# Designing an antibody against a MerR HTH family regulatory protein

The target is a MerR HTH family regulatory protein from Synechococcales.

Target sequence (residues named without a prefix): MADDLLIPDDDEGCTVALEELLAASGLGHEEVIELVQFGVFRCAQHAPVWTFHVHTVSLARRAARLRDDFGLNVSGMALALTYLERIEALEGRLRELESQLPR

Starting antibody Fv (heavy chain H:, light chain L:, each numbered sequentially): VH: EVQLLESGGGLVQPGGSLRLSCAASGFTFSRYTMSWVRQAPGKGLEWVSAIDGYDGSTYYADSVKGRFTISRDNSKNTLYLQMNSLRAEDTAVYYCAKDILTGVGLGFWGQGTLVTVSS VL: DIVMTQSPDSLAVSLGERATINCKSSQSLSYGSSSIQYVAWYQQKPGQPPKLLIYWAKYRLSGVPDRFSGSGSGTDFTLTISSLQAEDVAVYYCQQVLQYPSTFGQGTKVEIK

Backbone model:
């Protein structure tokens, strides 16, 4: 199922403004725009304010490290984050299934 | 590649109704704000309506509020504009447009569909 | 509603010369403490849909030539074409993207002198 992303989808957790995200992560605004367009970052888009879930800050820091450590362009950052989050989702599901086994 | 294709335009009498459609492809349709923008012959651009990609909120220009209804069907990747109580001043080419993101700008446009309101 | 007023309505410029288009809003296009200016600029050639050139008053969209630049803040905004090319003959529109209903300027026609 392609919808195993870990990003919360409720408004209550979307409290980080775009300028805060940029400052905390070291990404440029163009990179953030593109990562949202790739579907890697989700934001609350009530005009004019974009807000992001706190988890997006950790994703953005991770993206910046991938860019800096591996020289990835934004497409490469998006790809890497997508698979890393998919792996983490699958590992979480594995742990859940294992907890359901008889002891 | 983003592609937007409008349809449903035509000739209609004042007071009539028409529904425009915009078939979308090349992006995850449900995630993005979609807009209608119109342009009367020989005139400038007029923003008409938008439907939010986050929670589905709808917005309208004062000139069409109460007469036009924007909607979307995410299972068909299709944007709609239901136009009721049409007036001569509604005569225009109607463009379907996709925001890059809300608050940035309309990065992708269809070729437009002509609506003519004439007695 | 925020009114966007462009000047001039039309502009004739020699090839290779600078074209300057102004856009004035009826209220500030910034929000809160943010430095972002919520203005977009579009180019429209005859028989074609508009094309987005500049967002947030000053940033070029990918693929837009360097001769296009945007500037301004608050209520006063400028689109500059530093060296006009034949393919730049078009009508140019500003748009406020700060609030709904969104609004366009009336357009500025740029022609070769």
């Amino acid at each position: 199922m392609a919808d195993d992303l870990l990003i919360p989808d409720d408004d209550e957790g979307c409290t980080v403004a775009l300028e805060e995200l940029l400052a905390a992560s070291g990404l440029g605004h163009e990179e953030v725009i593109e990562l949202v367009q790739f579907g890697v970052f989700r934001c609350a888009q009530h005009a004019p304010v974009w807000t992001f879930h706190v988890h997006t800050v950790s994703l953005a820091r991770r993206a910046a490290r991938l860019r800096d450590d591996f020289g990835l362009n934004v497409s490469g950052m998006a790809l890497a984050l997508t698979y890393l989050e998919r792996i983490e989702a699958l590992e979480g599901r594995l742990r859940e299934l294992e907890s359901q086994l008889p002891r | 590649e983003v592609q937007l294709l409008e349809s449903g335009g035509g000739l209609v009498q004042p007071g009539g109704s028409l529904r425009l459609s915009c078939a979308a492809s090349g992006f995850t349709f449900s995630r993005y704000t979609m807009s209608w923008v119109r342009q009367a012959p020989g005139k400038g651009l007029e923003w008409v309506s938008a439907i939010d990609g986050y929670d589905g909120s709808t917005y309208y220009a004062d000139s069409v509020k109460g007469r036009f209804t924007i909607s979307r069907d995410n299972s068909k990747n299709t944007l709609y504009l239901q136009m009721n109580s049409l007036r001569a001043e509604d005569t225009a080419v109607y463009y379907c447009a996709k925001d890059i993101l809300t608050g940035v700008g309309l990065g992708f446009w269809g070729q437009g569909t002509l609506v003519t309101v004439s007695s | 509603d925020i009114v966007m007023t462009q000047s001039p309505d039309s502009l004739a410029v020699s090839l290779g010369e600078r074209a300057t288009i102004n856009c004035k809003s009826s209220q500030s296009l910034s929000y809160g403490s943010s430095s972002i200016q919520y203005v977009a600029w579009y180019q429209q050639k005859p028989g074609q849909p508009p094309k987005l050139l500049i967002y947030w008053a000053k940033y070029r969209l990918s693929g837009v030539p360097d001769r296009f630049s945007g500037s301004g803040s608050g209520t006063d905004f400028t689109l500059t074409i530093s060296s006009l090319q034949a393919e730049d003959v078009a009508v140019y529109y500003c748009q406020q993207v700060l609030q709904y209903p969104s609004t366009f300027g009336q357009g500025t026609k740029v022609e070769i002198k």

Every structure and binding effect here is a computational prediction, not an experimental measurement.

## Round 1: L:Y55N

Problem. What happens when the framework tyrosine L:Y55 becomes asparagine?

Solution. The change is predicted to diminish binding. The tyrosine hydrogen-bonds to target H29 and rests against H29 and I33, whereas the variant cannot be placed reliably. Asparagine probably lacks the reach and surface to replace the ring. The starting design remains the parent sequence.

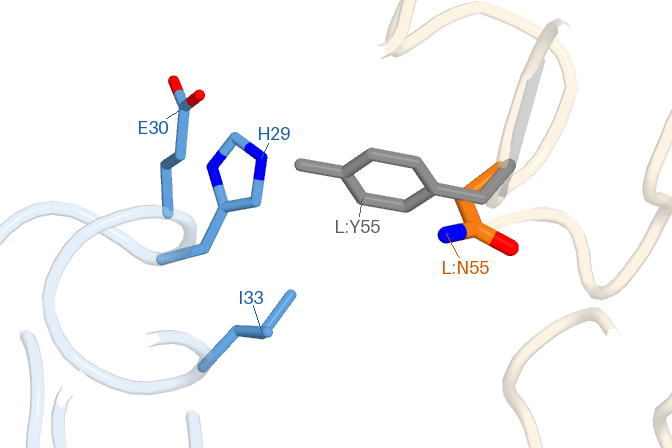
L:Y55N is overlaid on the earlier pose, with the old side chain gray, the new one orange and target H29, E30 and I33 blue. The close-ups each come from a single predicted structure, whose polar contacts are dashed; some don't hold up in repeat predictions, and the text doesn't count them.

## Round 2: H:Y32W

Problem. How does a larger aromatic, H:Y32W, fare in CDR-H1?

Solution. Predicted binding is essentially unchanged. Tyrosine touches target Q37 and hydrogen-bonds to its backbone; tryptophan loses that bond but covers both V36 and Q37. The effects may cancel, and the parent sequence keeps tyrosine.

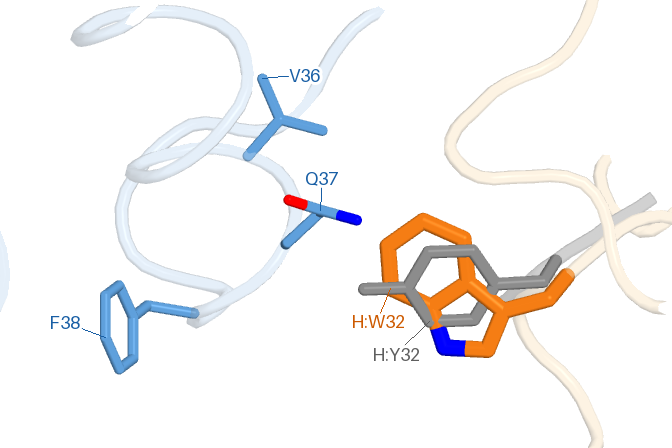
H:Y32W is shown with target V36, Q37 and F38.

## Round 3: H:D52N

Problem. What follows when H:D52N turns an acid in CDR-H2 into an amide?

Solution. This is predicted to boost binding greatly. Aspartate only grazes target Q45 and H46, while asparagine hydrogen-bonds to the Q45 backbone, and H:T102 gains a bond to Q45 too. A likely reason is that an amide can donate a hydrogen to a backbone carbonyl, which a carboxylate cannot. H:D52N joins the parent sequence.

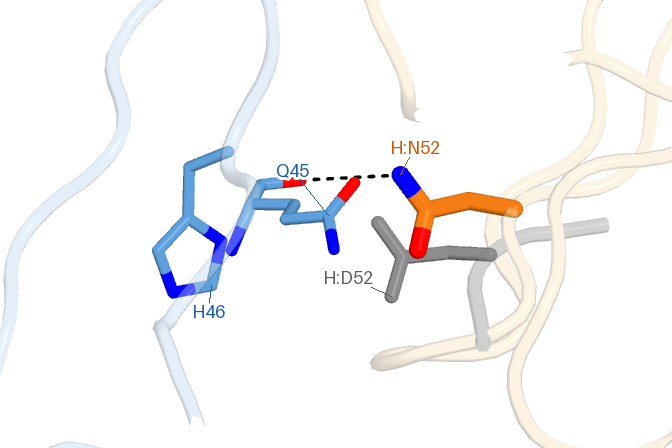
H:D52N appears beside target Q45 and H46.

## Round 4: L:W56S

Problem. What does shrinking a CDR-L2 tryptophan with L:W56S do?

Solution. Predicted binding diminishes sharply. Tryptophan lies against target L18, H29 and W50, but serine merely brushes the last two. The bond from L:Y55 to H29 and the contact of H:L101 with I33 also disappear. New heavy-chain contacts with Q37, C43 and Q45 apparently cannot make up for the lost aromatic surface, so tryptophan stays.

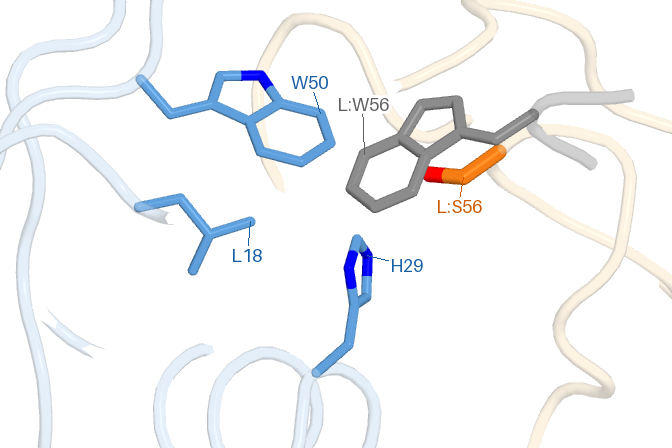
L:W56S is drawn with target L18, H29 and W50.

## Round 5: H:Y54S/L:V39L

Problem. How do H:Y54S in CDR-H2 and L:V39L in CDR-L1 fare together?

Solution. The pair is predicted to boost binding, and both enter the parent sequence. H:Y54 only skims target D10, C43 and Q45, whereas serine nestles against A44 and hydrogen-bonds to the Q45 backbone. The H:R31 backbone gains a bond to Q45, and H:Y32 gains one to the V36 backbone, although L:W56 loses touch with L18.

Neither residue at L:39 makes lasting contact with the target. Serine may permit a closer approach, but the changes arrive together, so neither can be credited alone.

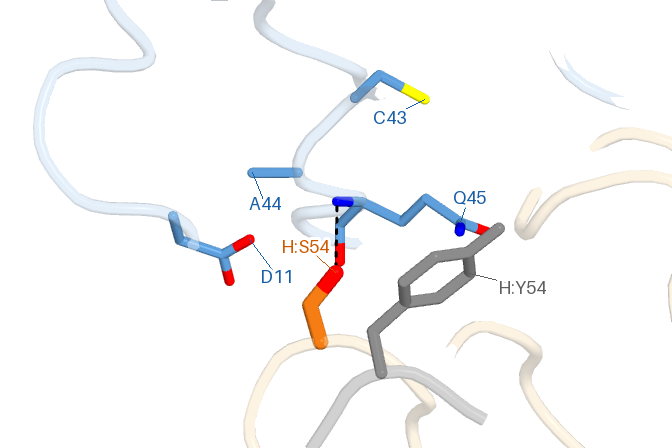
H:Y54S is shown with target D11, C43, A44 and Q45.

## Round 6: H:S54D/H:L101A

Problem. What comes of combining H:S54D in CDR-H2 with H:L101A in CDR-H3?

Solution. Together they are predicted to diminish binding severely, and neither is kept. In the parent sequence, serine bonds to the target's Q45 backbone and leucine fits against V36, C43, Q45 and W50. The variant has no dependable modelled position. A lost hydrogen-bond donor, lost hydrophobic bulk or both could be responsible.

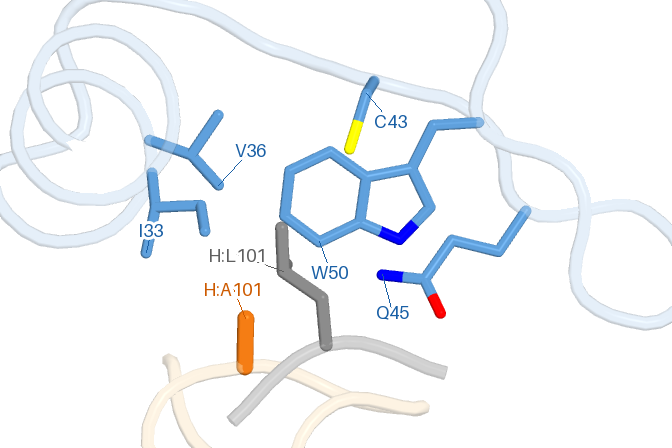
H:L101A appears with target I33, V36, C43, Q45 and W50.

## Round 7: L:Y55L

Problem. What is the effect of an aliphatic side chain in the framework, L:Y55L?

Solution. Binding is predicted to diminish greatly, so tyrosine remains. It both touches and hydrogen-bonds to target H29, and with leucine the antibody's placement becomes uncertain. Hydrophobicity alone seems insufficient here, as leucine offers neither a flat ring nor a hydroxyl.

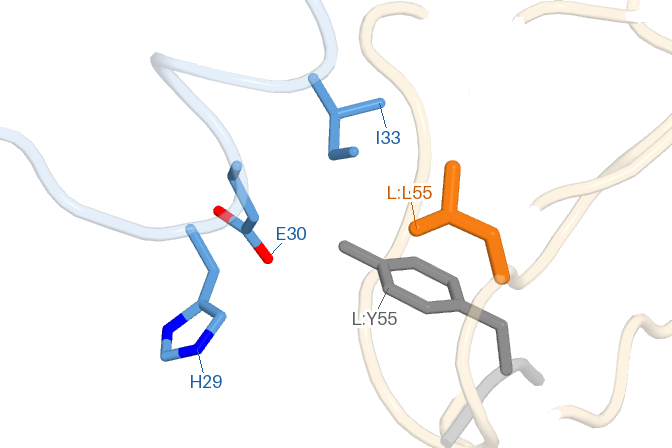
L:Y55L is drawn beside target H29, E30 and I33.

## Round 8: H:S54E

Problem. How does CDR-H2 respond to the long acidic side chain of H:S54E?

Solution. Glutamate is predicted to diminish binding and is not retained. It forms a salt bridge with target R42 in place of serine's contacts with A44 and the Q45 backbone. Meanwhile H:R31 loses its R42 contact and Q45 bond, and H:Y32 its V36 bond, though L:W56 regains L18. The salt bridge appears to be worth less than the network it displaces.

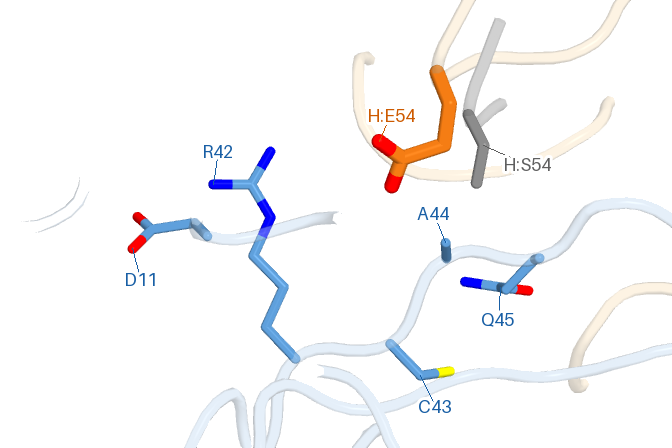
H:S54E is shown with target D11, R42, C43, A44 and Q45.

## Round 9: H:S54I

Problem. What if the same position becomes branched and nonpolar, through H:S54I?

Solution. This diminishes predicted binding by a wide margin, and serine stays. Isoleucine makes only glancing contact with target Q45, while H:R31 loses its bond to that residue and H:L101 its contact. Gains at Q37, L18 and I33 do not compensate. As with glutamate, a larger side chain lacking serine's hydroxyl seems to unsettle the fit around Q45.

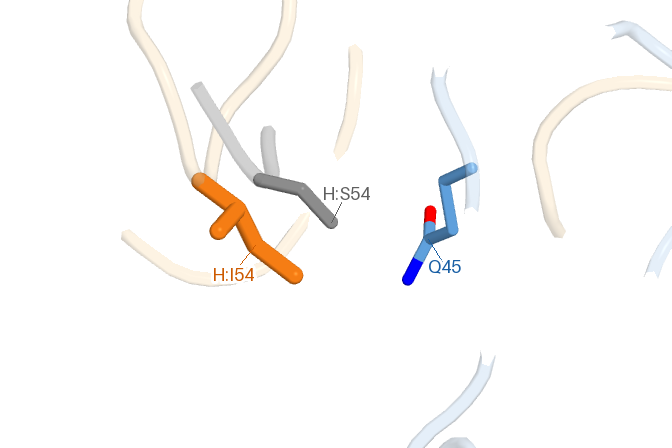
H:S54I appears beside target Q45, with the old binder overlaid on the new pose.

## Round 10: L:Y55S

Problem. What results from L:Y55S, which puts a small hydroxyl side chain in the framework?

Solution. Serine is predicted to diminish binding strongly and is dropped. Tyrosine holds target H29 by contact and a hydrogen bond, but the variant yields no trustworthy arrangement. Taken with asparagine and leucine, this suggests that the ring matters both as a surface and as a spacer carrying the hydroxyl out to H29.

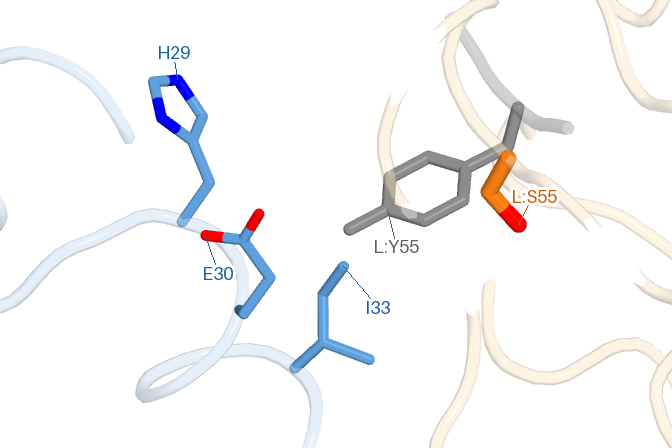
L:Y55S is drawn with target H29, E30 and I33.

## Round 11: H:T102H

Problem. How does exchanging threonine for histidine, H:T102H, play out in CDR-H3?

Solution. The exchange is predicted to diminish binding. Histidine preserves the main-chain bonds to target Q45 and W50, still touches Q45 and A47, and adds P48. However, threonine's side-chain bond to Q45 goes, as does the contact of H:L101 with Q45. That fit probably matters more than added surface, and threonine is kept.

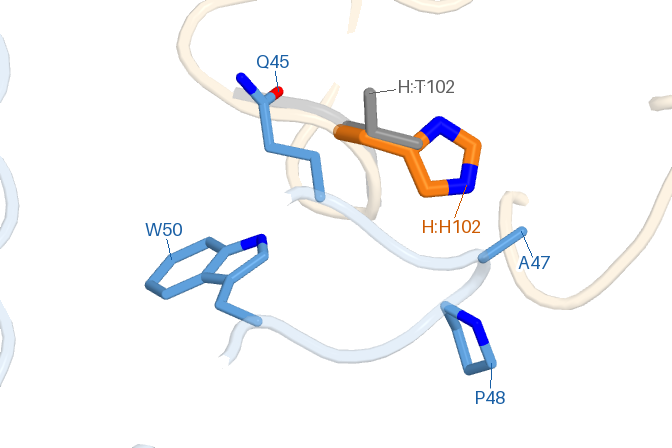
H:T102H is shown with target Q45, A47, P48 and W50.

## Round 12: L:S34A

Problem. What happens when L:S34A removes a hydroxyl from CDR-L1?

Solution. Predicted binding diminishes steeply, so the parent sequence stands. Serine only just reaches target E19 in this model, while alanine sits against it. A hydroxyl should suit a carboxylate better than a methyl does, and serine does bond to E19 in the starting design, but the contacts do not explain so large an effect.

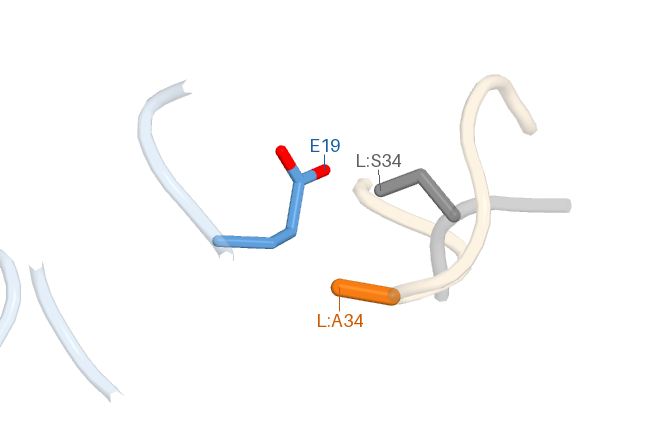
L:S34A appears next to target E19.

## Round 13: L:Y59N

Problem. What does trading a ring for an amide, L:Y59N, do in CDR-L2?

Solution. The trade is predicted to diminish binding and is not carried forward. Tyrosine leans on target H29, whereas asparagine hydrogen-bonds to it. Elsewhere L:Y38 gains a bond to the P48 backbone and H:R31 loses contact with R42. Aromatic cover of H29 may be worth more than a polar bond that competes with water.

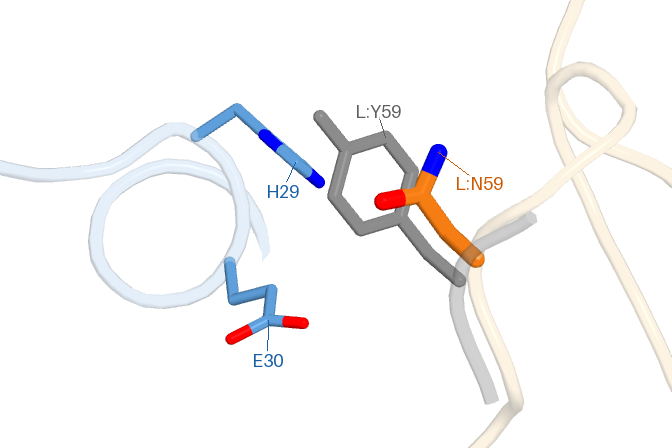
L:Y59N is drawn with target H29 and E30.

## Round 14: H:I100L

Problem. How does moving a side-chain branch in CDR-H3, with H:I100L, affect the design?

Solution. Leucine is predicted to diminish binding heavily, so isoleucine remains. Isoleucine lightly touches target I33 and Q37. Leucine bonds to Q37 through its backbone, and H:D55 gains contact and a hydrogen bond with target H46. These gains do not explain the result; isoleucine may help shape the loop.

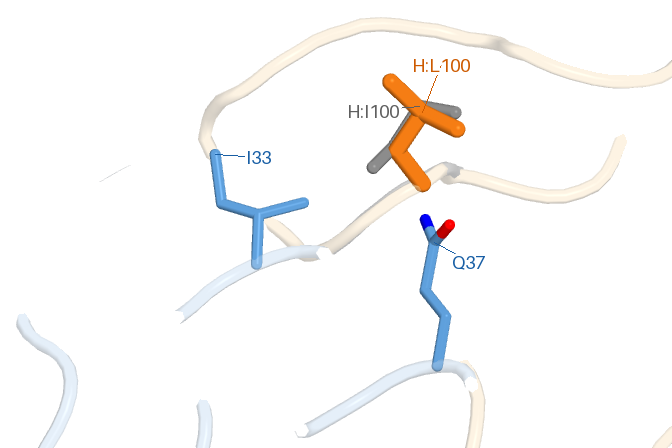
H:I100L is shown beside target I33 and Q37.

## Round 15: H:T33D

Problem. What follows from placing an acid in CDR-H1 with H:T33D?

Solution. Aspartate is predicted to boost binding and enters the parent sequence. Both residues make only marginal contact with target Q45, so the contacts leave the gain unexplained. Longer-range electrostatics or an effect on loop shape is possible.

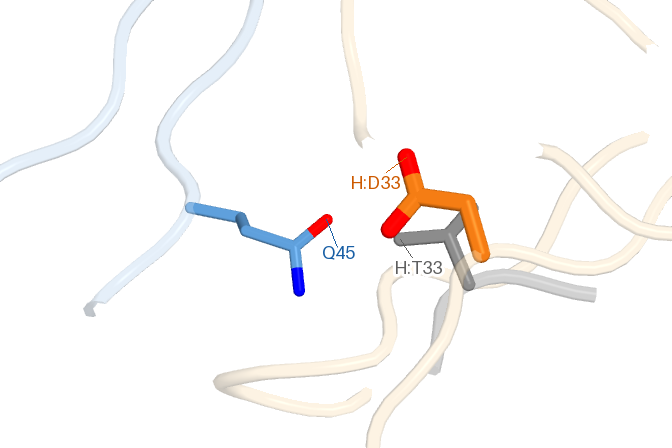
H:T33D appears with target Q45.

## Round 16: H:L101E

Problem. What follows from placing an acid in CDR-H3 with H:L101E?

Solution. Binding is predicted to diminish drastically, and leucine is retained. It nests against target V36, Q45 and W50, while the glutamate variant cannot be positioned with confidence. Burying a charge against this largely nonpolar patch is probably costly.

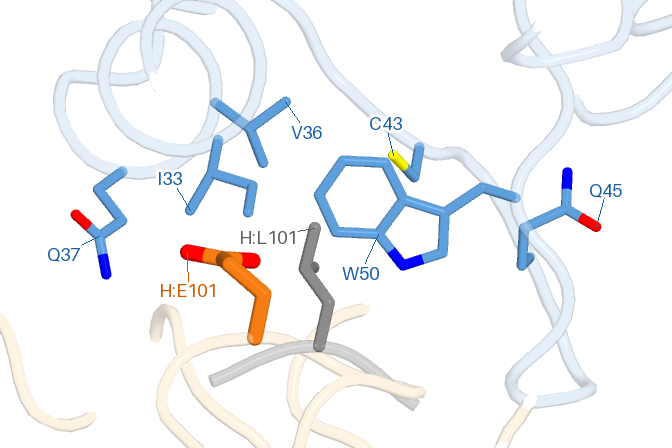
H:L101E is drawn with target I33, V36, Q37, C43, Q45 and W50.

## The final design and what the target wants

The best design carries H:T33D/H:D52N/H:Y54S/L:V39L. Together these changes are predicted to boost binding greatly over the start, and the interface is modelled with confidence.

Final sequence: VH: EVQLLESGGGLVQPGGSLRLSCAASGFTFSRYDMSWVRQAPGKGLEWVSAINGSDGSTYYADSVKGRFTISRDNSKNTLYLQMNSLRAEDTAVYYCAKDILTGVGLGFWGQGTLVTVSS VL: DIVMTQSPDSLAVSLGERATINCKSSQSLSYGSSSIQYLAWYQQKPGQPPKLLIYWAKYRLSGVPDRFSGSGSGTDFTLTISSLQAEDVAVYYCQQVLQYPSTFGQGTKVEIK

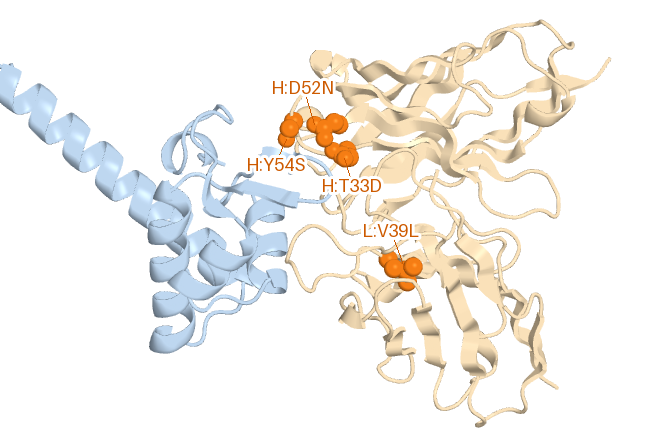
The final complex shows the target in pale blue and the binder in pale orange, with side chains that differ from the start as orange spheres.

The predictions favor a close hydrogen-bonding fit around target Q45. Compact donors at H:N52 and H:S54 meet its backbone, while H:R31 and H:T102 bond to it through their own main chains. Nearby, the patch around V36 and W50 calls for hydrophobic side chains, supplied by H:L101 with H:V104 also against W50.

On the light chain, the predictions favor aromatics at L:Y55, L:W56 and L:Y59 around target H29, and a hydroxyl at L:S34 facing E19. They also prefer H:D33 and H:I100, for reasons the contacts do not reveal.

They disfavor replacing those light-chain rings with smaller side chains, an acid at H:101, glutamate or isoleucine at H:54, and histidine at H:102. A new salt bridge or hydrogen bond is not enough to recommend a change, especially when it costs the fit around Q45 or the aromatic cover of H29.